A binder for this site on a helicase has to deal with mixed chemistry. The target's loops present greasy and aromatic side chains, while a neighboring helical stretch offers histidine, arginine and serine. Covering the first group keeps oily surface out of water, but covering the second carries a cost unless the binder replaces the hydrogen bonds that water supplied. Every structure and outcome described here was computed, and none was measured in an assay.

The target sequence: MHRVSRFFQPLPCSPKPIKHLYLLKCEITGLYKIGSTTGDVRVRINKLYSNSHAFQRSIKTVKVWEGCGFCEYYILQCLEKLRTPHPFYSNGHTEWFKYTSDESSLIRTVESIISSFK

The starting design, an 85-residue minibinder: DKELEEVVDRLTEEELRKLLDEYNRKYGVDLDFEEVKRIAKEEAIKFLYKNARGLGLDPENIAYLRRLARAFVIEVLEKEVEKAQ

Modelled complex:
Amino acid sequence: MHRVSRFFQPLPCSPKPIKHLYLLKCEITGLYKIGSTTGDVRVRINKLYSNSHAFQRSIKTVKVWEGCGFCEYYILQCLEKLRTPHPFYSNGHTEWFKYTSDESSLIRTVESIISSFK
Amino acid sequence: DKELEEVVDRLTEEELRKLLDEYNRKYGVDLDFEEVKRIAKEEAIKFLYKNARGLGLDPENIAYLRRLARAFVIEVLEKEVEKAQ
Repeated sequence: MHRVSRFFQPLPCSPKPIKHLYLLKCEITGLYKIGSTTGDVRVRINKLYSNSHAFQRSIKTVKVWEGCGFCEYYILQCLEKLRTPHPFYSNGHTEWFKYTSDESSLIRTVESIISSFK
Repeated sequence: DKELEEVVDRLTEEELRKLLDEYNRKYGVDLDFEEVKRIAKEEAIKFLYKNARGLGLDPENIAYLRRLARAFVIEVLEKEVEKAQ
């Protein structure tokens, strides 16, 4: 027994989980989604859309920004004018938006917002 | 909704016609058209009843429904190929 403690100390407060920011595209509708997760993004997608493997396959992960999940709310506010209901999801999936310029431009826009949080 | 189901049935059939022969040839199997169509249509309709809210049948939504039907057709084809091998 190499690591037995002889006394209890109060545990320190647990650190808050680090969230990763992700950008998804639904290839069925062309809509984009911003979200955050503490875990793996593919696992998150599978849980969110667990009732359909066909739909899960239609969701492309465009980019993940490690540790940048703290930006989610502000990014959603910046993109509020583009917010568009997803025709196949009416509940629990409210962060979809329509972006008509090229995908690289959207990525640069998100990255510009992230950079403003120095 | 009877009209939505008829549209999904037609779109599923059209997408399966594009793909079935390729899948049978590529994987050396002989999947049945009507069985694959039935399964894919039923799963798409079940998904829509659970997740779609008053979906209209304008051209934009029909394009979305076609891509959805194709996604279900592909999923069913892949599962049926896997069973046959």

In the starting model, the binder's second and third helices and the loop between them surrounded target Phe88. The third helix also ran past target Ile28 toward His53, Ala54 and Arg57. Each variant was made from the working design, meaning the best one up to that point.

## Lys46 and Asn51

Changing binder Lys46 to Asn and Asn51 to Phe hurt predicted binding. Both sat in the second helix, where position 46 made no lasting target contact in either form. Binder Asn51 had hydrogen-bonded to the target's own Asn51 and rested against target Tyr89. Phenylalanine touched both and gained backbone hydrogen bonding to target Ser90, but its ring could not keep the original polar link. That loss may have mattered, though the two changes were not separated. Neither was kept.

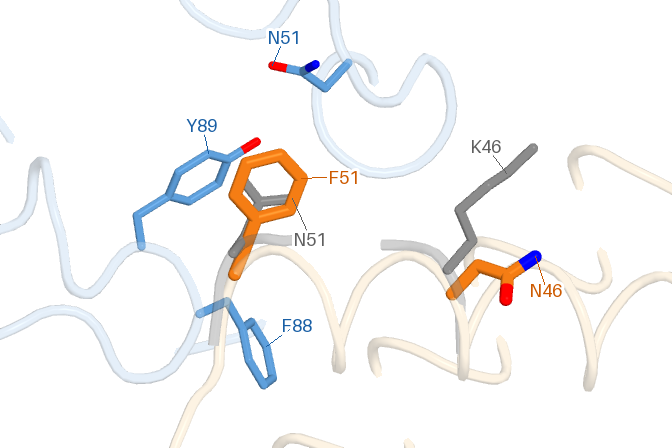
Binder Asn51 to Phe and Lys46 to Asn, with old side chains in gray, new ones in orange, and target Asn51, Phe88 and Tyr89 in blue. In every panel, a dashed line is a polar contact in that particular model; the text counts only contacts that most of the models share.

## Leu68

Leu68 to Pro made the binder far less sticky in the prediction. From the third helix, the leucine had bridged target Ile28 and Phe88, and with proline the binder could not be reliably placed. Proline has less reach and lacks the backbone NH that a helix uses for hydrogen bonding, so it probably damaged both the contact and its support.

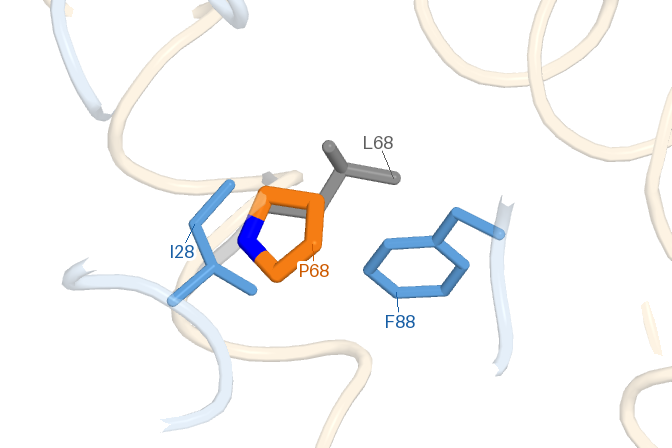
Binder Leu68 to Pro, laid onto the earlier pose beside target Ile28 and Phe88.

## Arg67 and Phe72

With Arg67 to Leu and Phe72 to Leu in its third helix, the binder was expected to bind much more weakly. Arg67 had lain against target Ile28 and hydrogen-bonded to its backbone, while Phe72 covered target Ala54. No dependable complex emerged. A leucine side chain can neither donate that bond nor match the ring's breadth, so either change could have been responsible.

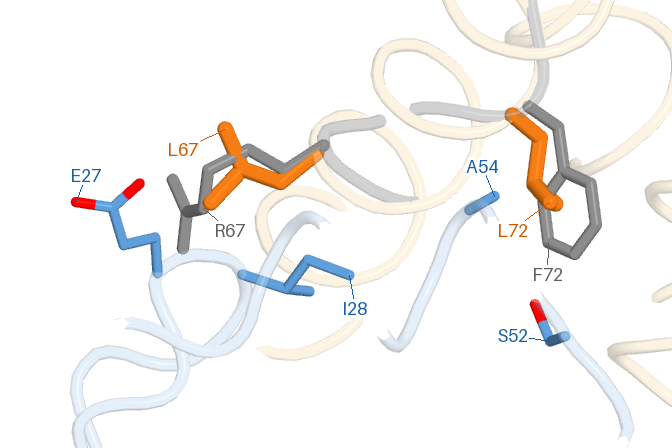
Binder Arg67 to Leu and Phe72 to Leu, overlaid on the earlier pose with target Glu27, Ile28, Ser52 and Ala54.

## Phe47

The binder's Phe47 to Tyr change badly hurt predicted binding. This second-helix ring had nestled among target Ser52, Phe55, Phe88 and Tyr89, and adding a single hydroxyl left the binder's position uncertain. The pocket likely had no room for the extra oxygen, or no partner to compensate for burying it. Even a conservative substitution can be costly in an enclosed spot.

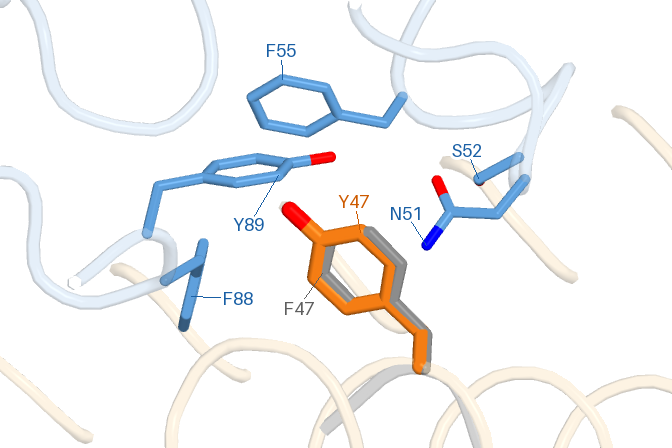
Binder Phe47 to Tyr, placed on the earlier pose among target Asn51, Ser52, Phe55, Phe88 and Tyr89.

## Glu75

Glu75 to Asp rendered the modelled binder stickier toward the target. The glutamate, in the third helix, had touched target His53 and Ala54 and hydrogen-bonded to the Ala54 backbone. Aspartate stayed against Ala54, hydrogen-bonded to His53 and formed a salt bridge with target Arg57. The charge was unchanged, so a side chain one carbon shorter apparently positioned it better. Although binder Tyr64 lost contact with target Ile28, this variant became the working design.

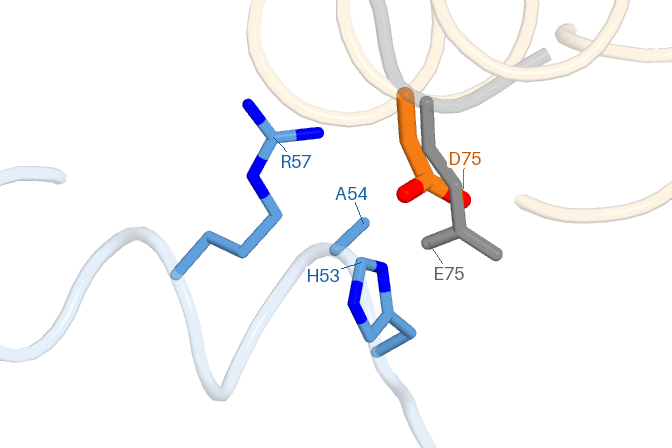
Binder Glu75 to Asp beside target His53, Ala54 and Arg57.

## Phe47 and Leu55

Given Phe47 to Tyr and Leu55 to Phe, the binder was predicted to bind far more weakly. Phe47 had occupied its aromatic pocket, whereas Leu55, in the binder's loop, only grazed target Pro87 and Phe88. The variant had no trustworthy placement. Tyr47 had already done similar harm alone, so this result said little about the loop change.

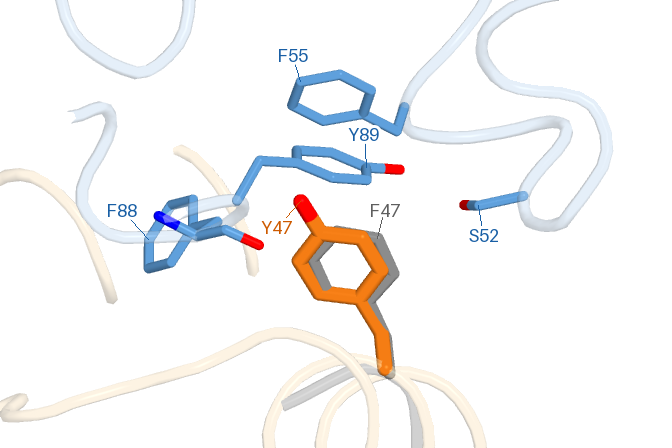
Binder Phe47 to Tyr, superimposed on the earlier pose with target Ser52, Phe55, Phe88 and Tyr89.

## Tyr64 and Arg67

Changing binder Tyr64 to Leu and Arg67 to Trp sharply reduced predicted binding. Tyr64, in the third helix, had spanned target Thr29, Pro87 and Phe88, and Arg67 had held the backbone of target Ile28. The new complex was too uncertain to interpret. Leucine may have been too small for the span, or tryptophan too bulky and rigid to stand in for arginine.

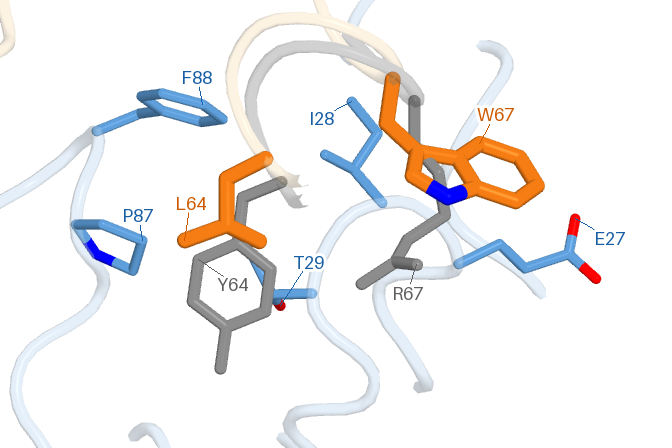
Binder Tyr64 to Leu and Arg67 to Trp with target Glu27, Ile28, Thr29, Pro87 and Phe88.

## Phe47 and Leu65

Phe47 to Ser together with Leu65 to Phe left the binder much less sticky in the calculation. Both original residues had touched target Phe88, Leu65 doing so from the third helix, and no convincing arrangement was found without them. Serine presumably left the pocket around position 47 mostly empty, and a larger residue at 65 may have added crowding.

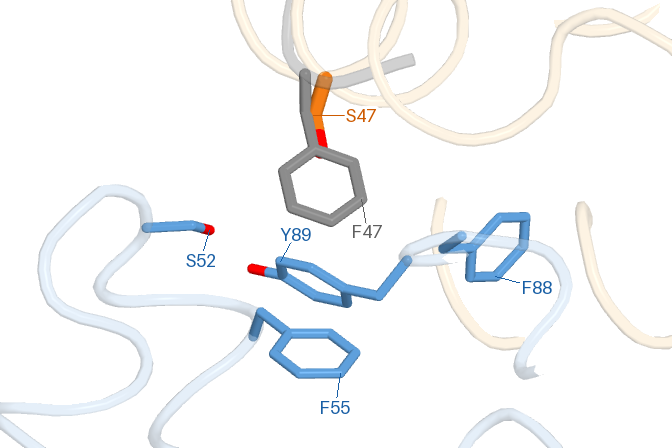
Binder Phe47 to Ser, laid onto the earlier pose among target Ser52, Phe55, Phe88 and Tyr89.

## Asn51 and Ala52

With Asn51 to Phe and Ala52 to Met, the binder was expected to bind less strongly. Phe51 again touched target Asn51 and Tyr89 without the asparagine's hydrogen bond. In the binder's loop, Ala52 had sat against target Phe88, yet the longer methionine hardly met that ring. A bigger side chain does not guarantee more contact, although the loss could not be assigned to either change alone.

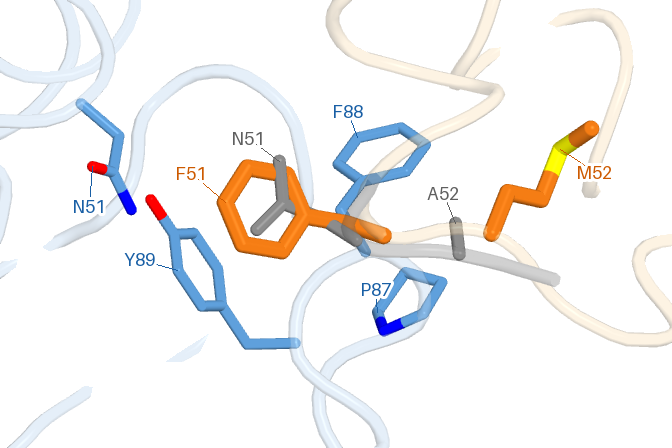
Binder Asn51 to Phe and Ala52 to Met near target Asn51, Pro87, Phe88 and Tyr89.

## Arg53 and Ala71

The binder changes Arg53 to Pro and Ala71 to Tyr helped predicted binding. Ala71, in the third helix, had only skimmed target Ile28, Ala54 and Ser58, while tyrosine lay across target Glu27, Ile28, Arg57 and Ser58. A ring with a polar tip plausibly suited that partly greasy, partly charged patch.

In the binder's loop, Arg53 had lacked a consistent partner, whereas proline met target Asn91 and may have stiffened the turn. Binder Tyr64 also regained target Ile28. Both changes entered the working design, with their separate contributions unknown.

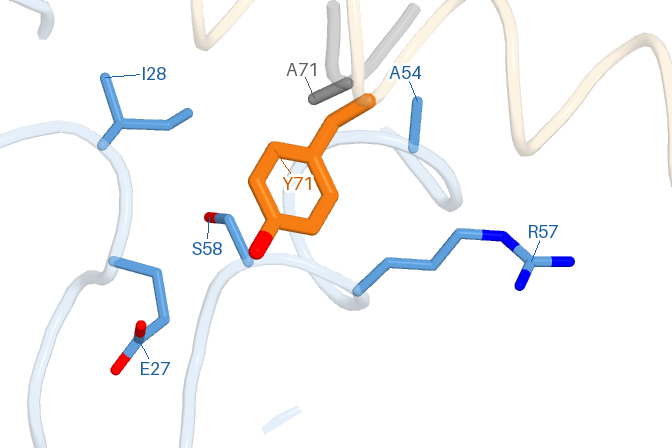
Binder Ala71 to Tyr with target Glu27, Ile28, Ala54, Arg57 and Ser58.

## Tyr64 and Tyr71

Tyr64 to Ile and Tyr71 to Ala made the modelled binder less sticky. Ile64 kept target Thr29 and Phe88 but let go of Ile28 and Pro87. Ala71 retained target Ile28 and lost Glu27, Arg57 and Ser58. Binder Asn51 picked up a contact with target Phe88, but this apparently did not offset the smaller footprint of the third helix. Both tyrosines stayed.

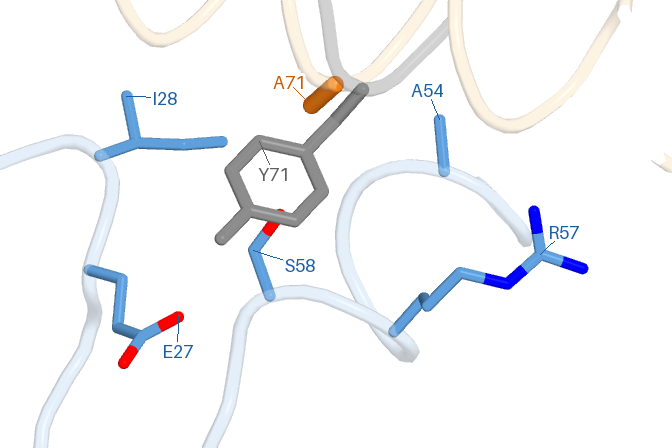
Binder Tyr71 to Ala beside target Glu27, Ile28, Ala54, Arg57 and Ser58.

## Phe47 and Pro53

Carrying Phe47 to His and Pro53 to Thr, the binder was predicted to bind much less strongly. It shifted on the target, with His47 hydrogen-bonding to target Ser52 and touching Phe55 but losing Phe88. Thr53 traded the contact with target Asn91 for a hydrogen bond to Ser90. The new polar links seemed a poor exchange for the lost nonpolar fit.

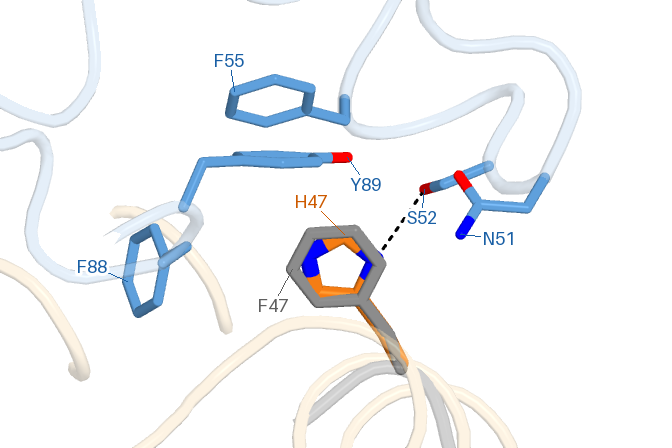
Binder Phe47 to His among target Asn51, Ser52, Phe55, Phe88 and Tyr89.

## Ala52 and Arg67

Changing binder Ala52 to Trp and Arg67 to Trp severely hurt computed binding. Ala52 had fitted against target Phe88 and Arg67 had bonded to the backbone of target Ile28, but the variant could not be positioned with any assurance. Tryptophan may have crowded either site. Every replacement of Arg67 had fared badly, though always alongside another change.

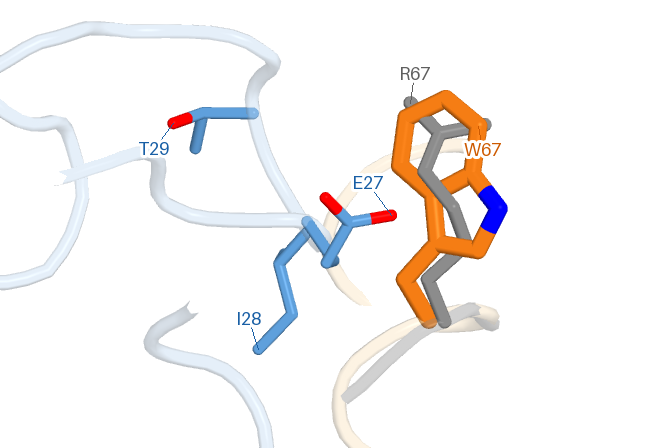
Binder Arg67 to Trp, overlaid on the earlier pose near target Glu27, Ile28 and Thr29.

## Tyrosine at 51, phenylalanine at 55

Asn51 to Tyr with Leu55 to Phe left the binder about as sticky as before in the prediction. Tyr51 kept a hydrogen bond to target Asn51, touched Tyr89, and added backbone hydrogen bonds with target Tyr89 and Ser90. Binder Phe55 settled against target Pro87 and Phe88, which leucine had only brushed. These richer contacts did not explain the flat result, and the working design stayed as it was.

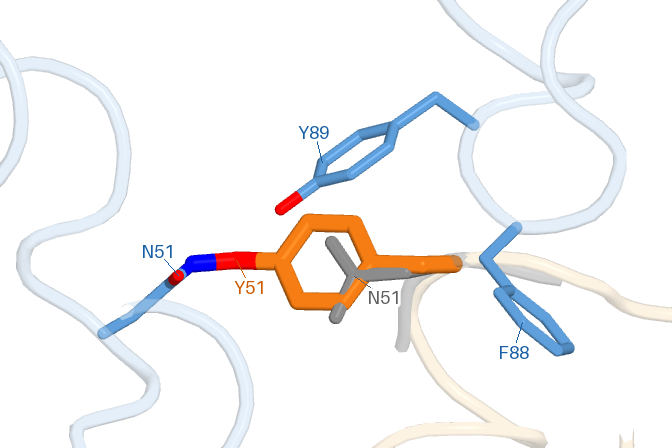
Binder Asn51 to Tyr with target Asn51, Phe88 and Tyr89.

## Methionine at 51, phenylalanine at 55

With Asn51 to Met and Leu55 to Phe, the binder was expected to bind more strongly. Met51 gave up the hydrogen bond to target Asn51 and lay against target Phe88 and Tyr89, while binder Phe55 also met Phe88. Both changes were carried forward.

This variant differed from the previous one only at position 51, so methionine was favored over tyrosine in this setting. The hydrogen bond was evidently dispensable here, which suggests that its loss was not the whole story for Phe51 either. A flexible chain may simply have fitted the target's rings better than another ring did.

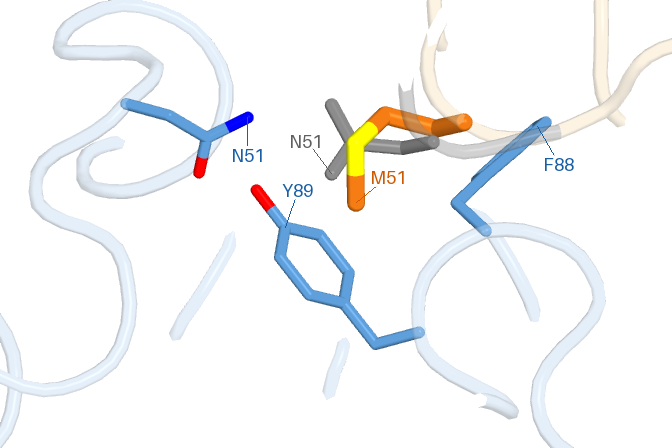
Binder Asn51 to Met with target Asn51, Phe88 and Tyr89.

## Phe47 and Phe55

The binder changes Phe47 to Val and Phe55 to Trp greatly hurt predicted binding. Valine reached only target Pro87 and Phe88, and Trp55 found no stable contact. The binder moved: its Leu48 left target Phe88, its Met51 exchanged Phe88 and Tyr89 for Thr29, and its Lys50 engaged Pro87. Losing the ring at 47 may have unseated the interface, though tryptophan could have contributed. Neither change was kept.

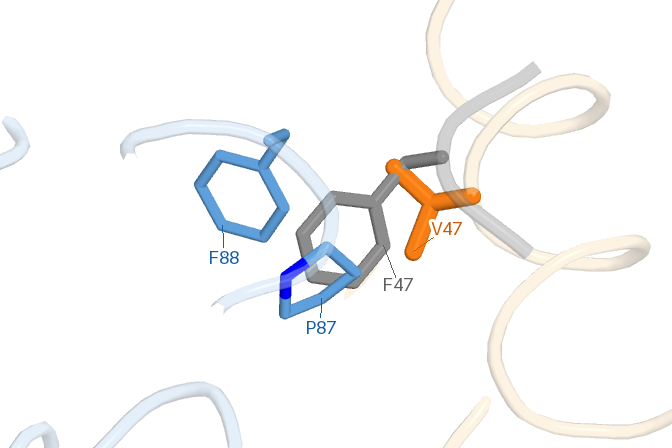
Binder Phe47 to Val near target Pro87 and Phe88, with the old binder laid onto the new pose.

## What this target wants

The best design overall: DKELEEVVDRLTEEELRKLLDEYNRKYGVDLDFEEVKRIAKEEAIKFLYKMAPGFGLDPENIAYLRRLARYFVIDVLEKEVEKAQ

It carried Asn51 to Met, Arg53 to Pro, Leu55 to Phe, Ala71 to Tyr and Glu75 to Asp. Its interface was modelled confidently, and its predicted binding was far better than that of the starting design.

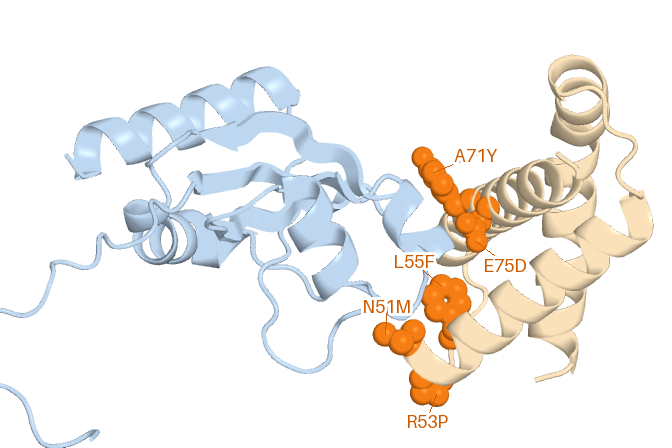
The whole final complex, with the target in pale blue, the binder in pale orange, and side chains that differ from the start as orange spheres.

The predictions favored a nonpolar cradle around target Phe88 and Tyr89. Binder Phe47 appeared to anchor it, supported by Leu48, a small Ala52 and Leu68. Flexible Met51 and aromatic Phe55 improved it as a pair.

Along the binder's third helix, they favored broad rings and well-placed polar groups. Tyr64 and Phe72 covered target surface, Arg67 bonded to the backbone of target Glu27 and Ile28, and the short acid Asp75 met target His53 and Arg57. Tyr71, which arrived together with Pro53 in the loop, joined the greasy and charged parts of the site.

The predictions argued most directly against tyrosine at 47 and proline within the helix at 68. Paired changes also cautioned against smaller or more polar residues at 47, phenylalanine at 51, bulk at 52, replacing Arg67, and trimming the rings at 64, 71 or 72.